The starting design was a 67-residue helical minibinder set against an ester cyclase from Myxococcaceae.

Target sequence: MATDSKAHARRFYAVLEEAIHTGNVALLDDVTRVDVIDHNPDPDMKPGREGIKEAFGGLRAALPDARFVIEDIVAEGDRVACRVTTRATHRGPFMGFAPTGRAISYTVIDILRFSEDGKLIERWGLVDEATLRKQLSARP

Starting binder sequence: SEEEKEEYLKIFLEAIKLYAENIDNLSKYEKKEWYDQFQEELEILKKFYPEELVEELKEIVEYLNSQ

The binder met the target with its first two helices. On helix 1, I11 rested against the target's P99 and G101, E14 formed a salt bridge with R91, L18 lay against A61, P64 and R91, and N22 hydrogen-bonded to R60 while touching A61. On helix 2, Y29 met the target's P43, E30 sat near the like-charged D42, and W34 covered A61, A62, G92 and P93. The binder's Q37 lay along P93 and A98 and hydrogen-bonded to the backbone of G96 and A98.

All structures and outcomes here were computed, and none was tested at the bench. Each mutant carried one swap in the binder and was compared with the working design, the best one up to that point.

## Asparagine 22 to glutamine

For this binder, N22→Q was predicted to hinder binding. The asparagine had hydrogen-bonded to the target's R60 and nestled against R60 and A61, whereas the mutant could not be placed reliably. Glutamine keeps the amide but holds it one carbon farther out, which may have spoiled a close fit. N22 stayed.

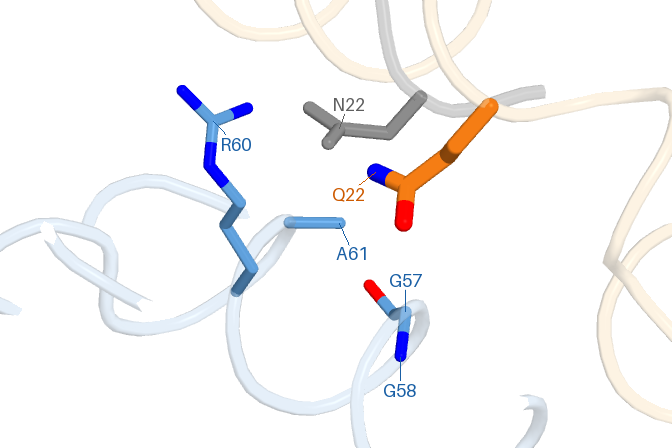
The N22→Q swap near target G57, G58, R60 and A61, with the old side chain in gray, the new one in orange and target residues in blue. Throughout, dashed lines are the polar contacts of just the one model drawn; a bond that most other predictions lack is treated as absent in the text.

## Glutamine 37 to arginine

When Q37→R was made in this binder, predicted binding went up. The glutamine's hydrogen bonds to the target backbone disappeared, but arginine kept the contacts with P93 and A98 and also lay against G96 and F97. Its long side chain has a sizeable nonpolar stretch, and covering more of this loop apparently outweighed the lost bonds. This mutant became the working design.

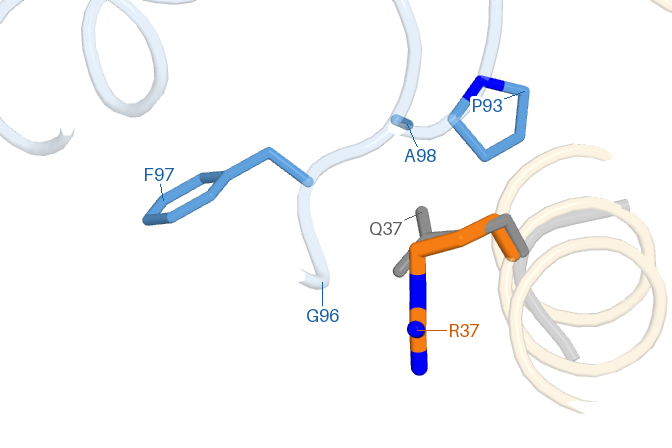
The Q37→R swap beside target P93, G96, F97 and A98.

## Asparagine 22 to glutamate

The N22→E mutant was predicted to bind far more weakly than the working design. An acid might seem a natural partner for the target's R60, yet no dependable pose emerged. Glutamate shares glutamine's extra carbon, so both results suggested that asparagine's shorter reach suited this spot. The swap was dropped.

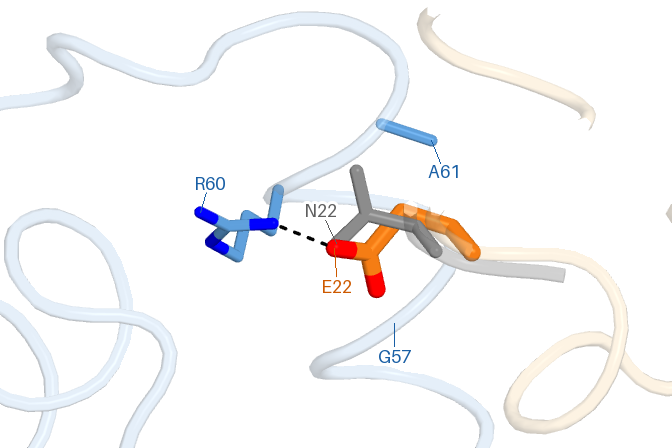
The N22→E swap with target G57, R60 and A61.

## Leucine 18 to methionine

Engineered into the working design, L18→M greatly loosened predicted binding. Leucine had sat among the target's A61, P64 and R91, while the mutant's position was left uncertain. Methionine is also hydrophobic, but it is unbranched and more flexible, and it may have filled that space less snugly. L18 was kept.

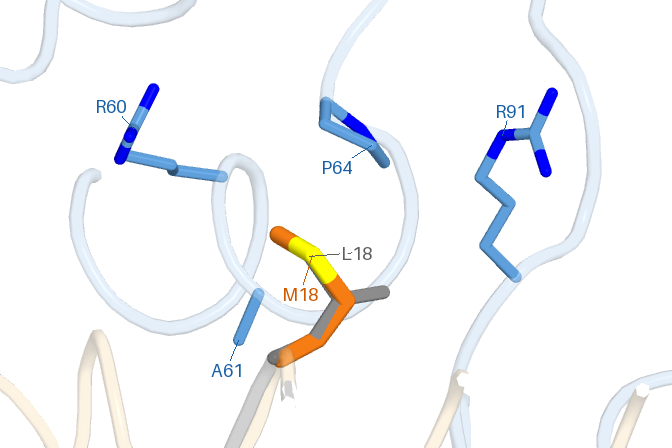
The L18→M swap among target R60, A61, P64 and R91.

## Glutamate 41 to aspartate

For E41→D, the prediction was sharply reduced binding. The glutamate had touched the target's A98, and the mutant found no convincing placement. Aspartate is shorter and less comfortable in a helix, but so modest a contact did not explain so large an effect. E41 remained.

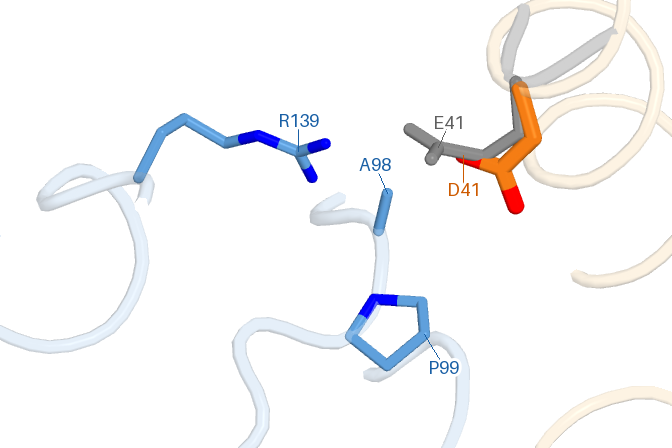
The E41→D swap, superimposed on the earlier design, near target A98, P99 and R139.

## Alanine 15 to tyrosine

In this binder, A15→Y was expected to hinder binding severely. Alanine had only grazed the target's R91, G92, P93 and P99, and with tyrosine no trustworthy complex was obtained. Light contact need not mean spare room: the ring probably crowded the loop. The alanine stayed.

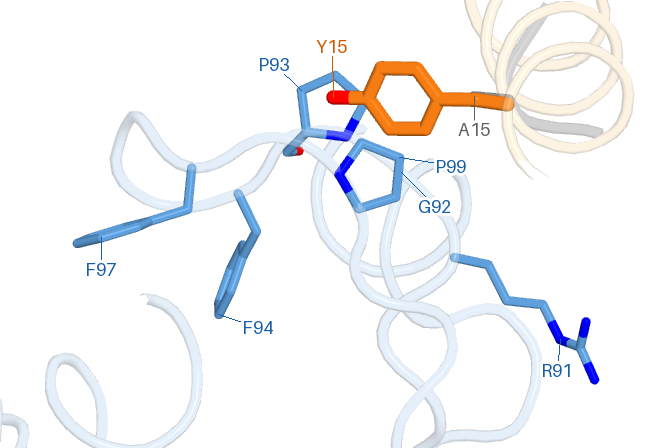
The A15→Y swap, superimposed on the earlier design, facing target R91, G92, P93, F94, F97 and P99.

## Arginine 37 to alanine

With R37→A, computed binding went down. Alanine still touched the target's P93 but could not reach G96, F97 or A98. This supported the idea that the position contributed by covering the loop. The working design kept its arginine.

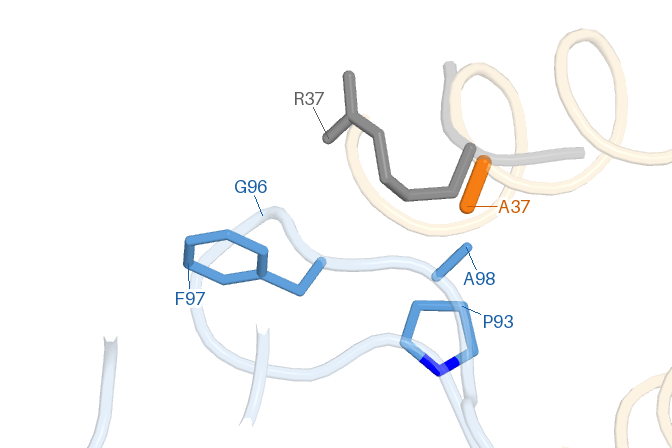
The R37→A swap next to target P93, G96, F97 and A98.

## Arginine 37 to tyrosine

The R37→Y mutant was modelled as binding more strongly than the working design. Tyrosine retained the target's P93 and A98, gave up G96 and F97, and reached P99. Aromatic rings often stack well against prolines, which may explain the gain. The binder's E41 lost its contact with A98, so that contact was evidently dispensable here. Y37 was carried forward.

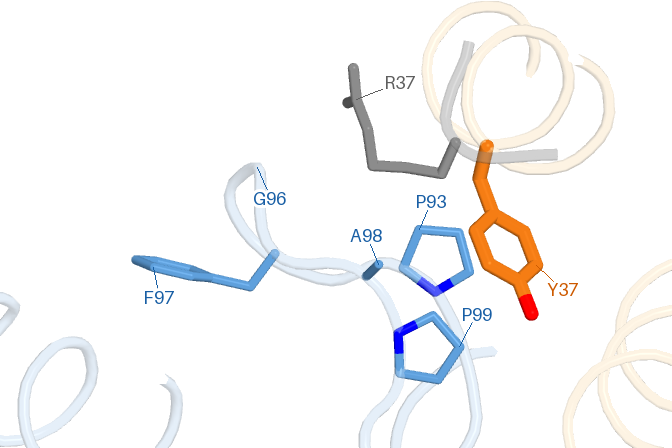
The R37→Y swap along target P93, G96, F97, A98 and P99.

## Glutamate 30 to aspartate

Introduced into the working design, E30→D tightened predicted binding. The glutamate had held its negative charge close to the target's D42. The shorter aspartate no longer did so, and merely brushed E54 and G58. With no substantial new contact, relief of repulsion was the likeliest explanation. The working design now carried both D30 and Y37.

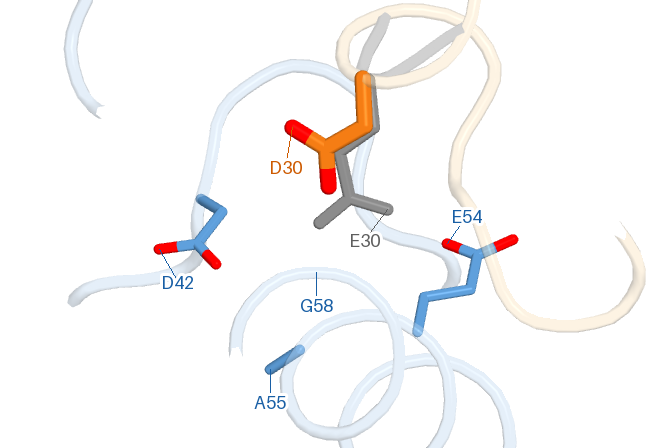
The E30→D swap with target D42, E54, A55 and G58.

## Tyrosine 37 to phenylalanine

The prediction for Y37→F was much weaker binding. The binder settled in another pose, with the ring against the target's I111 and W124 instead of P93, A98 and P99. Only a hydroxyl had been removed, so a ring alone was apparently not enough. No hydrogen bond had been seen for that hydroxyl, however, and the contacts left its role unexplained. Y37 was retained.

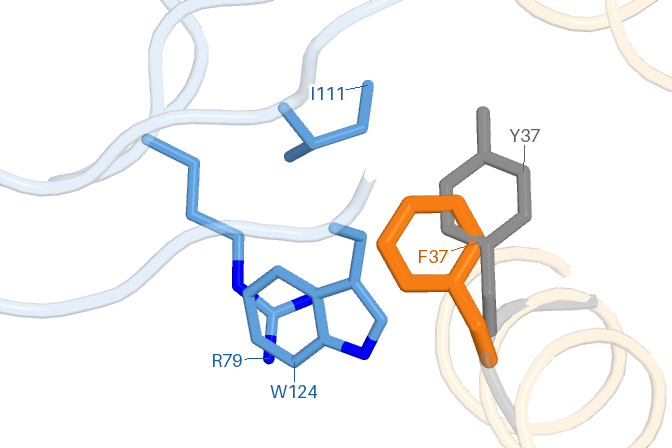
The Y37→F swap, with the earlier binder superimposed, near target R79, I111 and W124.

## Asparagine 25 to tyrosine

For this binder, N25→Y was computed to hinder binding. The asparagine, in the loop between helices 1 and 2, had skimmed the target's V25, K53, E54, F56, G57 and G58. The mutant bound in a different arrangement in the model, with tyrosine against E129, A130 and R133. The ring may have been too bulky for the original site, and the swap was discarded.

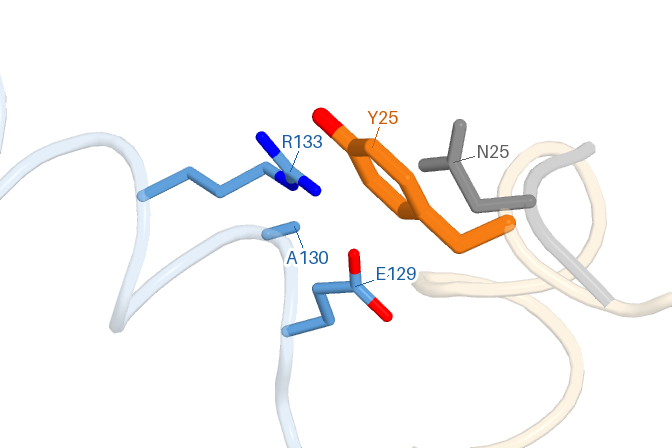
The N25→Y swap, with the earlier binder superimposed, beside target E129, A130 and R133.

## Tyrosine 29 to arginine

When Y29→R was made, predicted binding stayed about level. Tyrosine had leaned on the target's P43 and D44, whereas arginine kept only P43 and formed no salt bridge. Elsewhere, the binder's W34 picked up target A62 and its L26 lost target G57. These small changes may have balanced out. The working design kept Y29.

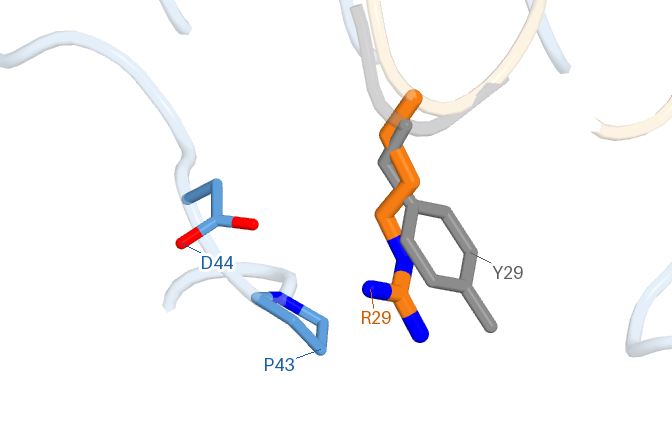
The Y29→R swap against target P43 and D44.

## Glutamate 21 to glutamine

The E21→Q mutant was expected to bind much more weakly than the working design. Glutamate had formed a salt bridge with the target's R60. With glutamine the binder shifted to another pose, where the side chain made only glancing contact with D128 and A130. Because the two residues are nearly the same size, the result pointed to the negative charge as an anchor. E21 stayed.

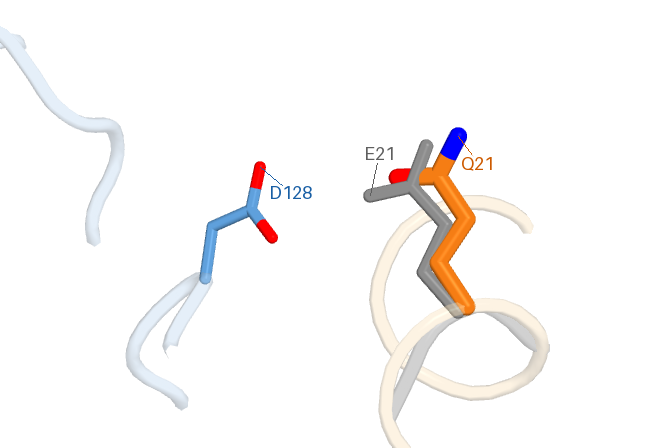
The E21→Q swap, with the earlier binder superimposed, near target D128.

## Tyrosine 37 to alanine

Built into the working design, Y37→A loosened predicted binding drastically. Alanine held on to the target's P93 but lost A98 and P99. The binder's N25 gained contact with target F56, its W34 gained A62, and its E33 moved from P93 to G96, but these adjustments did not compensate. Again a methyl group seemed too small to cover the loop, and Y37 remained.

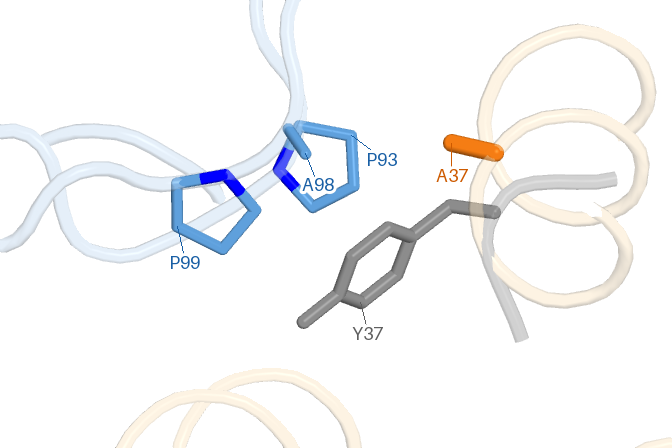
The Y37→A swap beside target P93, A98 and P99.

## Serine 27 to threonine

For S27→T, the prediction was essentially unchanged binding. Like serine, threonine touched the target's E54, and it also reached D44, while the binder's Y29 gained a backbone hydrogen bond to D44. The extra methyl group was accommodated, but the added contacts brought no clear benefit. S27 was kept.

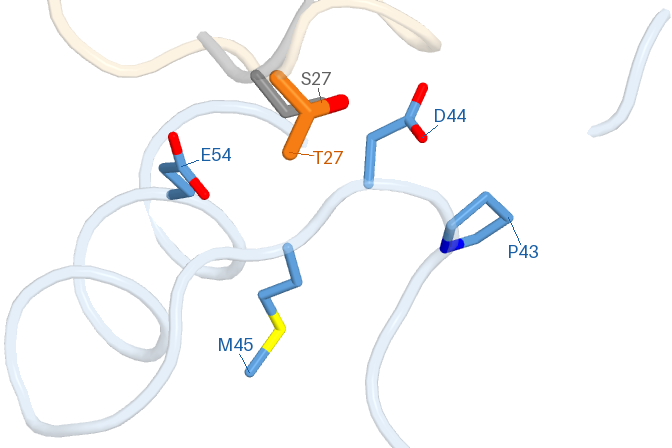
The S27→T swap among target P43, D44, M45 and E54.

## Serine 27 to arginine

In this binder, S27→R was predicted to hinder binding heavily. Despite the nearby acids, arginine did not pair with the target's E54 or D44. The binder took a different pose, with arginine hydrogen-bonded to the backbone of target P41. Given that threonine was tolerated, the position seemed to need a small side chain. The swap was not adopted.

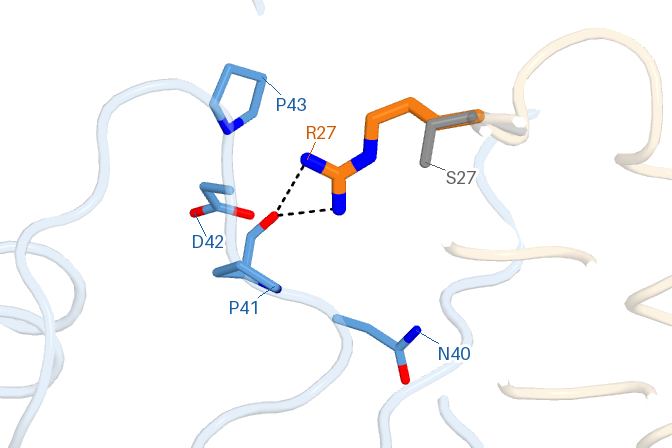
The S27→R swap, with the earlier binder superimposed, near target N40, P41, D42 and P43.

The best design overall differed from the start by E30→D and Q37→Y, the latter reached by way of arginine. It was predicted to bind far better than the starting design, with a confidently modelled interface.

Final binder sequence: SEEEKEEYLKIFLEAIKLYAENIDNLSKYDKKEWYDYFQEELEILKKFYPEELVEELKEIVEYLNSQ

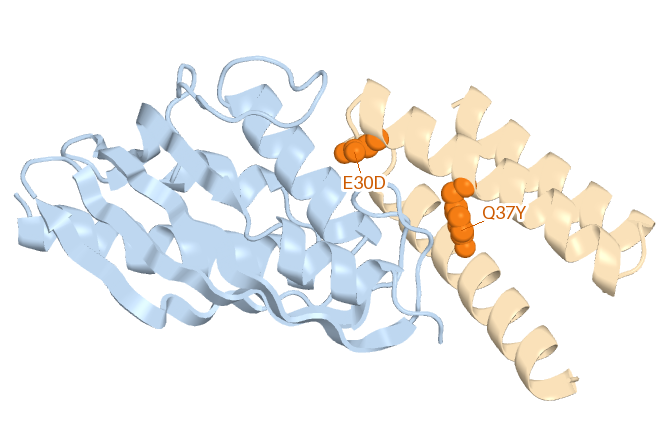
The final complex, with the target in pale blue, the binder in pale orange and the changed side chains, D30 and Y37, as orange spheres.

For this target, the predictions favored a tyrosine at binder position 37, lying across the target's P93, A98 and P99; neither alanine nor phenylalanine could replace it. At the target's R60, they favored a negative charge from E21 and a short amide from N22. They also preferred the branched L18 against target P64 and R91. The binder's I11, E14, L26, E33 and W34 helped complete the interface, though none was varied.

The predictions argued against bulky side chains at binder positions 15, 25 and 27, against shortening E41, and against an acid at position 30 long enough to approach the target's D42. Position 29 accepted tyrosine or arginine, and position 27 serine or threonine. Overall, they favored close coverage of the target's proline-bearing loop, well-placed polar partners for R60, and small residues where the binder only skimmed the surface.